Tuning a minibinder against ribosomal protein uL11

The target is a diatom protein containing the C-terminal domain of large ribosomal subunit protein uL11: MTPSASSLVMKALNEPVRDRKKEKNIVHNGNITLDQVIDIARQMRERSMAKELSGTVKEILGTANSIGCTVNGENPRDVQSAIDDGEVEIPDE

The starting binder has 71 residues in three helices: DEAIELARRLMRAIRSAPNEEARRLAREAIRILQRLKRRASEREARTIQIFIAFFEAWLETIEEELEAENQ

Predicted starting complex, target first:
């Protein structure tokens, strides 16, 4: 009688939106920090043959843009531009 | 294609849910994506791994909020 994972997800998608205890902000509205992106890039680089960490970071930013996730509350494309312009520096490791 | 749409649906569901439900949905999303990764090509698996990492990051945030609520 255990529902499948797909059923649970479909139920959640169909439920009315409920306000959380703190209604003023959406804490989990698909936003992550650049530090989290860098940590993700490090984990993926250890298992992959990525050449540069900044390249991996930009790939992750592109994926975030595809699903509508913001980074540091900004559009991931703007973060990518900041990296390309040298305004944001990504560690080598 | 289907992985991206699934990830969007899962993110939307987690975003709308109370923290207890959001935690469970995030865990389920990770399990679902890990199964899809096993069937995927190398290229698709890399994209799916990025989605898994996003849900893991959100799960960590959700768990921190649940800890704060118990204070």
């Amino acid at each position: 009688m255990t529902p499948s994972a797909s059923s649970l997800v479909m139920k959640a998608l169909n439920e009315p939106v409920r306000d959380r205890k703190k209604e003023k902000n959406i804490v989990h509205n698909g936003n992550i920090t650049l530090d989290q992106v860098i940590d993700i890039a490090r984990q993926m680089r250890e298992r992959s043959m990525a050449k540069e960490l900044s390249g991996t970071v930009k790939e992750i930013l592109g994926t975030a843009n595809s699903i509508g996730c913001t980074v540091n509350g900004e559009n991931p494309r703007d973060v990518q531009s900041a990296i390309d312009d040298g305004e944001v520096e990504i560690p080598d490791e | 294609d289907e992985a991206i749409e699934l990830a969007r649906r899962l993110m939307r569901a987690i975003r709308s849910a109370p923290n207890e439900e959001a935690r469970r949905l995030a865990r389920e999303a990770i399990r679902i994506l890990q199964r899809l990764k096993r069937r995927a090509s190398e290229r698709e698996a890399r994209t799916i791994q990025i989605f898994i990492a996003f849900f893991e990051a959100w799960l960590e945030t959700i768990e921190e909020e649940l800890e704060a609520e118990n204070q």

The site is largely hydrophobic. Binder helix 3 lies across target I40, M44, I60, T63 and I67, with target E59 at one edge and a loop around target N29 at the other. Binder helices 1 and 2 reach target A5, V9, A12 and L13.

All structures here are computed, and each outcome is judged from the modelled interface rather than measured. Every step swaps binder residues in the incumbent, the best design so far.

Problem 1. Binder L10 rests on target V9, while binder R46 touches target M44 and forms a salt bridge with target E59. What do L10D and R46K do?

Solution. Predicted binding is reduced, and the starting design stays. No reliable pose emerges, so there are no new contacts to read. Lysine keeps the positive charge, which makes aspartate beside a hydrophobic valine the likelier culprit, though the swaps are not separated.

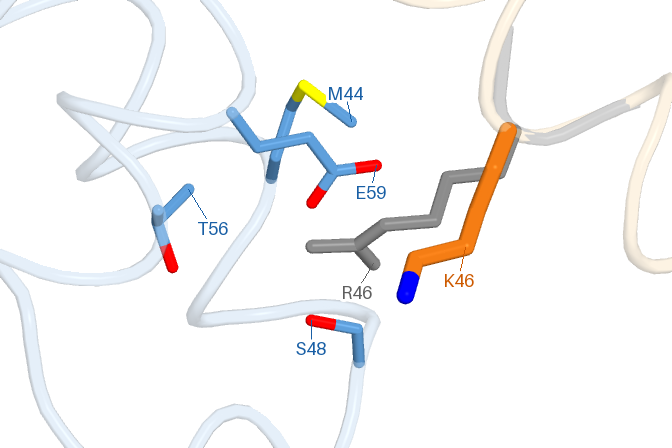
R46K laid onto the starting pose near target M44 and E59, with the old side chain gray, the new one orange and target residues blue. Throughout, dashed lines are the polar contacts of just the one model drawn; the discussion ignores those that don't recur across predictions.

Problem 2. Binder R15, on helix 1, leans against target N29. What happens with R15N alone?

Solution. Predicted binding is greatly improved, and this becomes the incumbent. N15 touches target H28 and N29 and hydrogen-bonds to the H28 backbone. Elsewhere, binder W58 gains a hydrogen bond to the target N31 backbone. A short amide probably lets the binder settle against this loop better than a long, flexible arginine does.

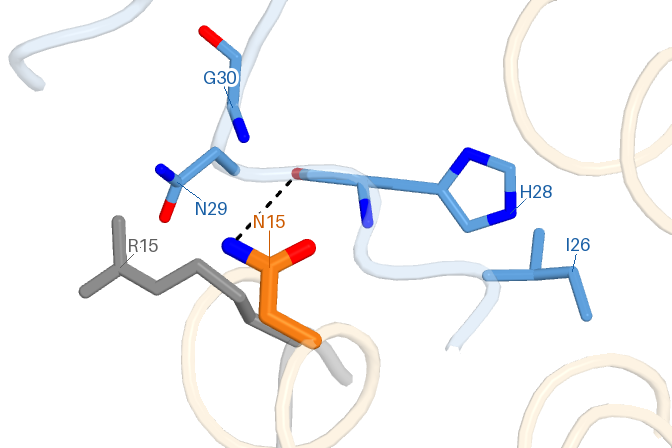
R15N beside target H28, N29 and G30.

Problem 3. On binder helix 3, A53 touches target I40, and T61 grazes target Q36. Binder W58 contacts target G30 and C69 and bonds to the target N31 backbone. How do A53M, W58M and T61N fare?

Solution. The trio improves predicted binding and is carried forward. M53 extends across target I40, Q43 and M44, and M58 keeps the contacts with target G30 and C69. N61 takes over the bond to the target N31 backbone and adds one to target Q36. Both broader packing and polar pairing could contribute.

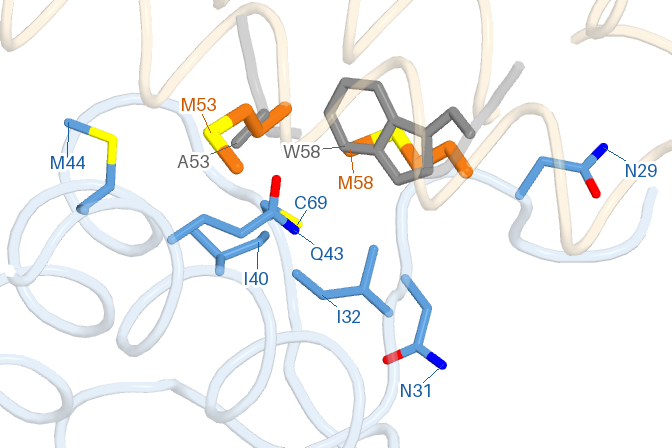
W58M and A53M with target N31, I40, Q43, M44 and C69.

Problem 4. Binder M53 covers target I40, Q43 and M44. Binder F54 sits in a pocket formed by target I32, I40, I60, T63, A64 and I67. What follows from M53L and F54L?

Solution. Predicted binding is essentially unchanged, so the incumbent stays. L53 keeps the methionine's partners, while L54 reaches only target T63 and A64. New backbone hydrogen bonds from binder I14 and A17 to target N29 may offset the looser fit.

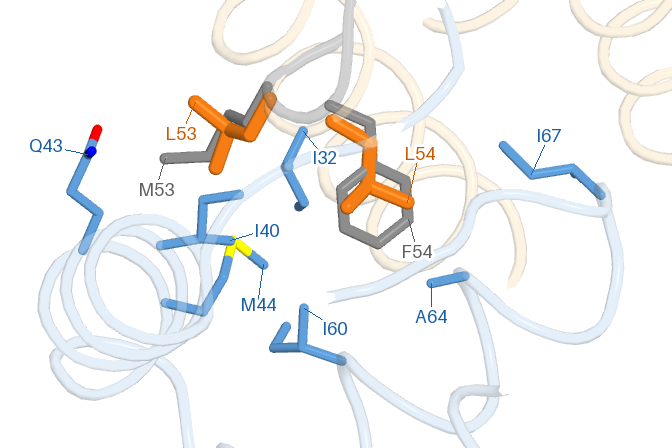
F54L and M53L among target I32, I40, Q43, M44 and I60.

Problem 5. Binder R46 now touches target M44, bonds to the target R47 backbone and pairs with target E59. Binder I50 meets target M44, I60 and T63, and binder E65 skims target V27 and N29. What about R46Y, I50M and E65A?

Solution. There is no real change in predicted binding, and the swaps are dropped. Y46 lies against target M44, R47 and E59, hydrogen-bonding to the glutamate. M50 loses target M44, and A65 makes no lasting contact. The salt bridge appears replaceable.

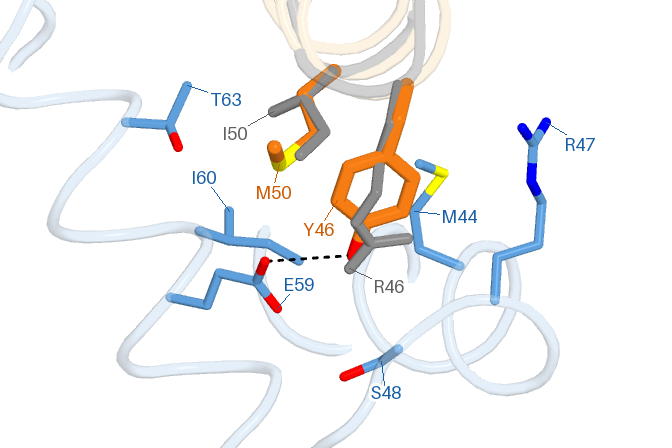
R46Y and I50M near target M44, R47, E59 and I60.

Problem 6. Binder I50 contacts target M44, I60 and T63, and its neighbor F51 contacts target T63 and I67. What is the effect of I50M and F51M?

Solution. The incumbent stays, with predicted binding about level. M50 keeps the old partners and adds target E59, while M51 holds only target I67. These positions seem to accept more than one hydrophobic shape.

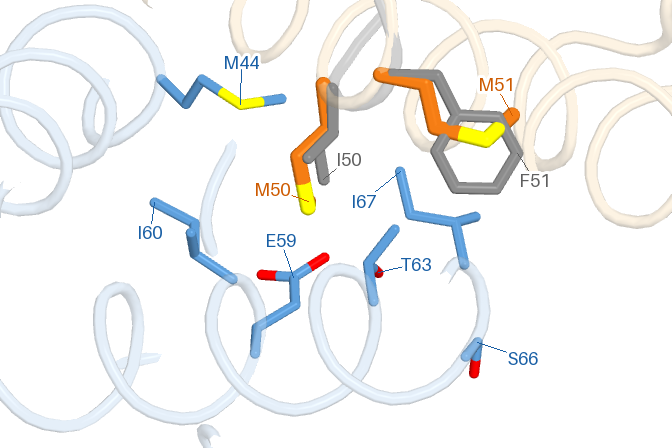
I50M and F51M with target M44, E59, T63 and I67.

Problem 7. Binder L6 lies on target A5, S6 and V9, and binder A17, in a loop, brushes target N29. Binder I50 sits against target M44, I60 and T63. Where do L6N, A17Y and I50H lead?

Solution. Predicted binding is sharply reduced, and all are discarded. The pose shifts: N6 moves to target M10, Y17 touches target A12 and bonds to its backbone, and H50 loses target I60. Polar groups at two hydrophobic contacts are a plausible cause, as is the bulky new tyrosine.

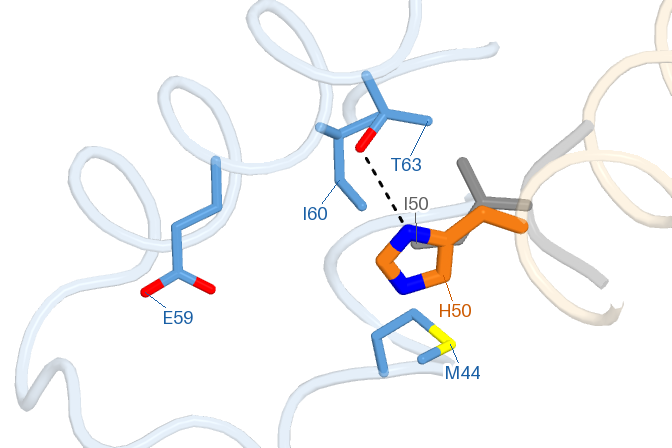
I50H among target M44, E59, I60 and T63.

Problem 8. Binder R8 touches target S66 and I67 and bonds to the S66 backbone. Binder N19 hydrogen-bonds to target N29, and binder A57 nestles against target I32 and Q36, its backbone bonding to Q36. What do R8N, N19D and A57R bring?

Solution. They bring a large reduction in predicted binding and are dropped. N8 bonds to the target I67 backbone, and D19 loses target N29. R57 forms a salt bridge with target D39 but leaves target I32, and the pose shifts. Arginine may be too large here, although the other swaps could also be responsible.

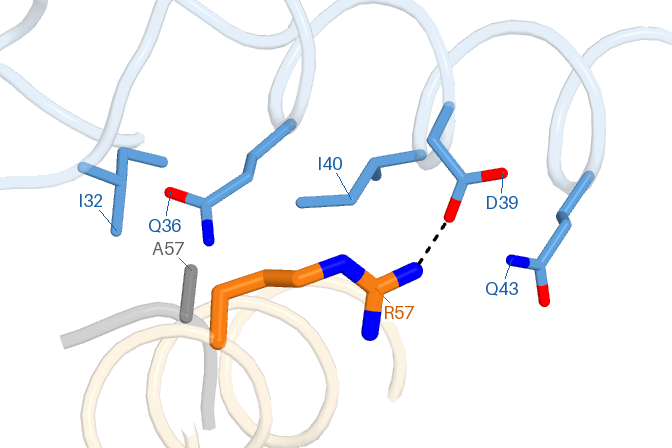
A57R near target I32, Q36, D39 and I40.

Problem 9. Binder F54 spans the pocket from target I32 and I40 to target I60, T63, A64 and I67. What does F54L do by itself?

Solution. Predicted binding holds steady, and F54 is kept. Leucine again touches only target T63 and A64, and the backbone of binder A17 again bonds to target N29. Despite its many partners, the aromatic ring appears dispensable.

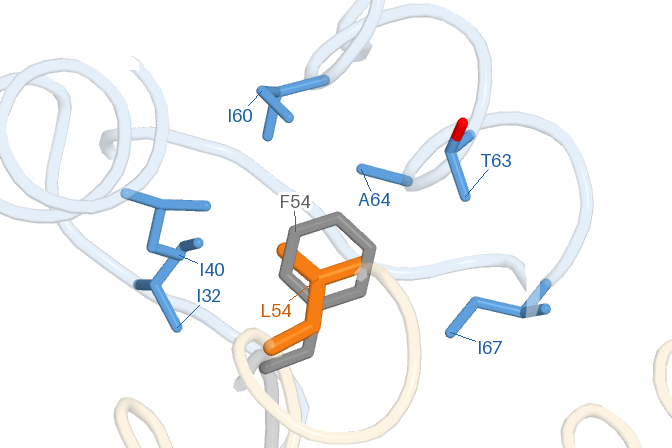
F54L with target I32, I40, I60, T63, A64 and I67.

Problem 10. Binder I4 only skims target S66 and I67, while binder R46 contacts target M44, R47 and E59. How does the pairing of I4T and R46Y turn out?

Solution. Improved predicted binding makes this the new incumbent. T4 remains peripheral, and Y46 packs along target M44, R47 and E59 with a hydrogen bond to E59. Tyrosine offers a broad face and a polar tip, which may suit this mixed edge. Yet it brought no gain alongside different swaps in step 5, so the credit belongs to the pair.

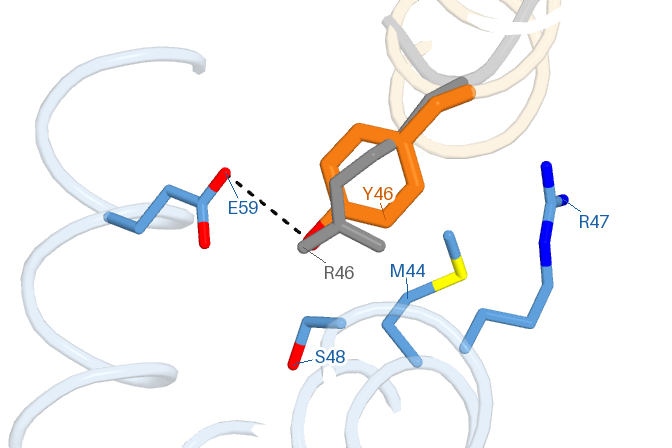
R46Y beside target M44, R47, S48 and E59.

Problem 11. Binder E21, on helix 2, touches target V17. Binder F54 occupies the pocket by target I40 and I60, and binder M58 meets target G30, I32 and C69. What comes of E21L, F54D and M58L?

Solution. Predicted binding is much reduced, no dependable pose is found, and the incumbent stands. Burying a carboxylate among hydrophobic side chains is costly, so F54D is the leading suspect, though it is not tested alone.

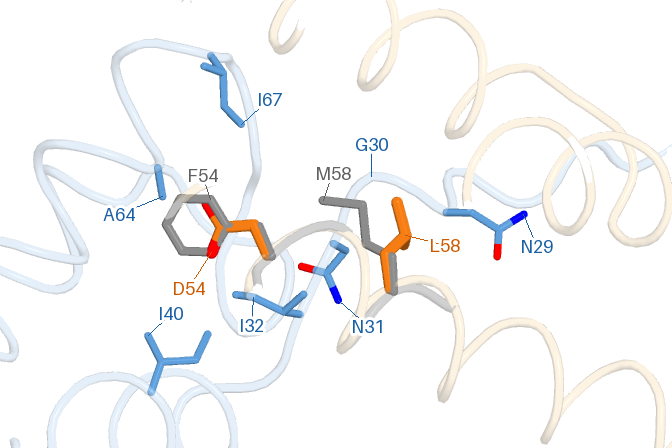
F54D and M58L laid onto the incumbent's pose near target G30, I32, I40 and I67.

Problem 12. Binder L25, on helix 2, rests on target A12, and binder F54 lies in the pocket that includes target I60 and A64. What happens with L25F and F54Y?

Solution. The pair is set aside, as predicted binding is greatly reduced. F25 moves to target L13. Y54 keeps the phenylalanine's partners and adds hydrogen bonds to the backbone of target I60 and A64, so the contacts alone do not explain the loss. The hydroxyl may be costly to bury, or F25 may crowd its surroundings.

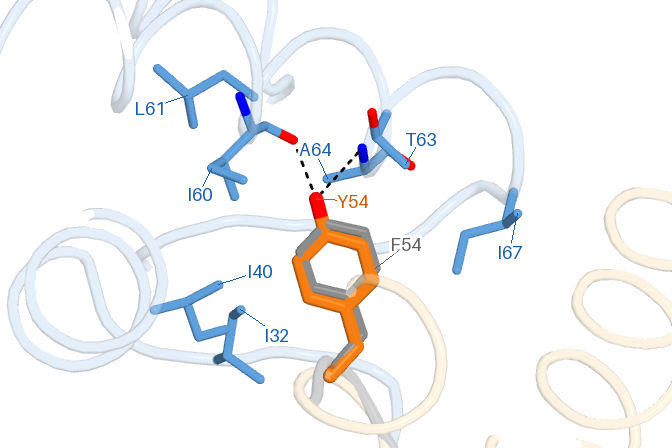
F54Y among target I32, I40, I60, A64 and I67.

Problem 13. Binder A7 sits against target I67, and binder E60 grazes target Q36. What is the result of A7K and E60I?

Solution. Predicted binding is reduced by a wide margin, and neither swap survives. K7 still touches target I67, and I60 in the binder stays marginal. However, binder L6 and L10 both lose target V9, touching target M10 and L13 instead. The long, charged lysine may be pushing helix 1 out of place.

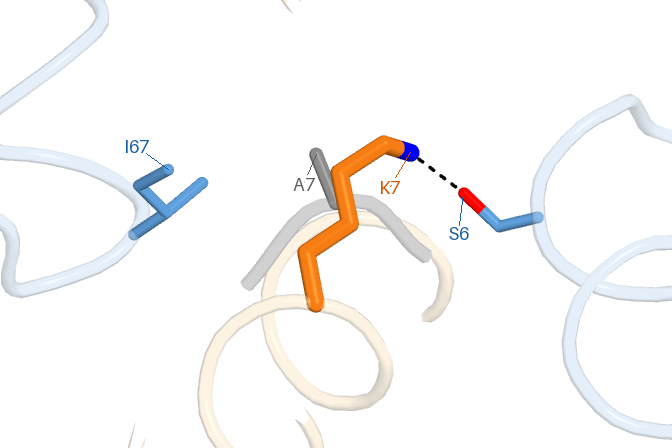
A7K near target S6 and I67.

Problem 14. Binder F51 touches target T63 and I67, binder F54 holds the pocket next to them, and binder I62 meets target N29. How do F51L, F54L and I62V compare?

Solution. They leave predicted binding about the same and are not adopted. L51 and V62 keep their predecessors' partners, while L54 again reaches only target T63 and A64. Staying hydrophobic seems to matter more here than staying aromatic.

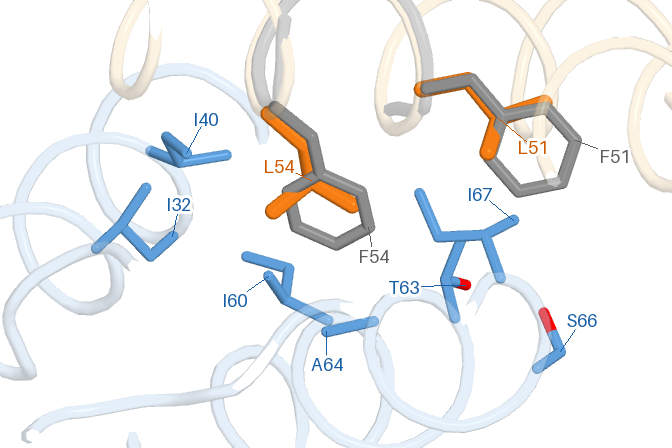
F54L and F51L with target I40, T63, A64 and I67.

Problem 15. Binder L6 covers target A5, S6 and V9, binder F51 covers target T63 and I67, and binder F54 fills the pocket. What do L6V, F51I and F54A do?

Solution. Predicted binding is effectively unchanged, and the incumbent remains. V6 keeps only target V9, I51 keeps target T63 and I67, and A54 hardly reaches target I32 and I40. New helix 1 contacts with target A5, V9 and S66 may compensate. The pocket apparently tolerates being underfilled.

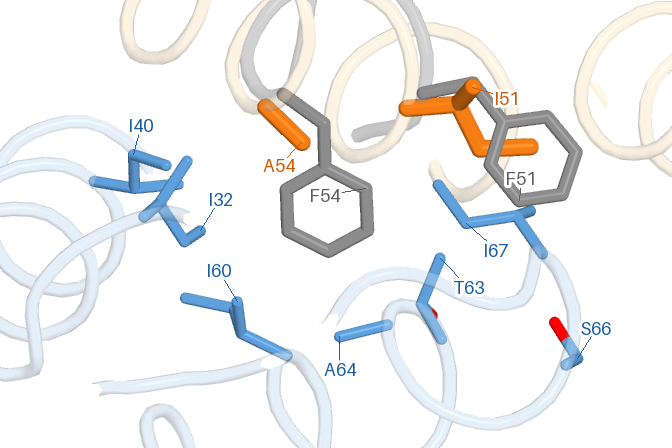
F54A and F51I with target I32, I40, T63 and I67.

Problem 16. Binder D1 has no stable target contact, and binder P18, in the loop after helix 1, brushes target I26. What about D1S and P18S?

Solution. Predicted binding is improved, and both swaps are kept. S1 remains free, and S18 only skims target K21 and N29. The backbones of binder I14 and A17 now hydrogen-bond to target N29, while binder N19 loses its bond there. Removing proline may let the loop adjust, but similar bonds appeared in step 4 without a gain, so the cause is uncertain.

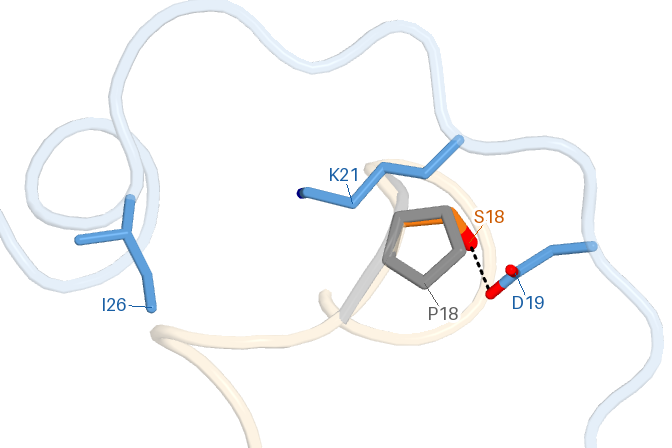
P18S near target D19, K21 and I26.

That design is the best overall. It carries D1S, I4T, R15N, P18S, R46Y, A53M, W58M and T61N, and has a confidently modelled interface with predicted binding far better than the start: SEATELARRLMRAINSASNEEARRLAREAIRILQRLKRRASEREAYTIQIFIMFFEAMLENIEEELEAENQ

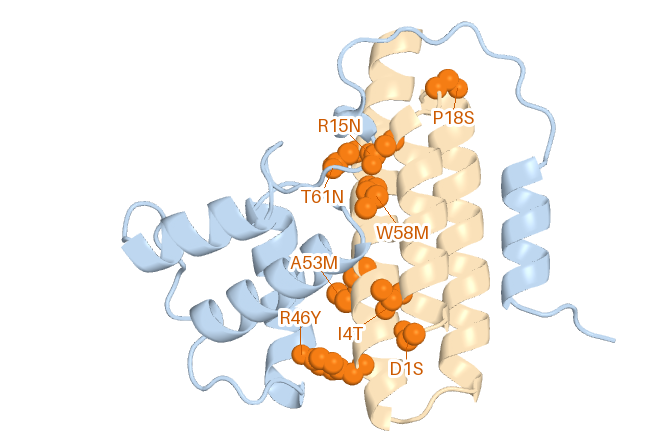
The final complex, with the target pale blue, the binder pale orange and side chains that differ from the start as orange spheres.

The predictions favor a hydrophobic face on binder helix 3, with positions 50, 51, 53, 54 and 58 covering target I32, I40, M44, I60, T63, I67 and C69. Exact shape seems flexible, and even position 54 accepts smaller nonpolar residues. On helix 1, they favor hydrophobic residues at binder 6 and 10 against target V9.

Around that core, they favor short polar side chains facing the target loop from H28 to N31. Asparagine at binder 15 is the only gain traced to a single swap, and it ends up bonded to the target G30 backbone. Asparagine at binder 61, serine at 18 and tyrosine at 46, by target E59, each belong to an improved combination.

The predictions disfavor combinations that put polar or charged groups at binder 6, 10, 50 or 54, or long charged side chains in place of the alanines at binder 7 and 57. A new hydrogen bond or salt bridge is not enough to rescue such designs.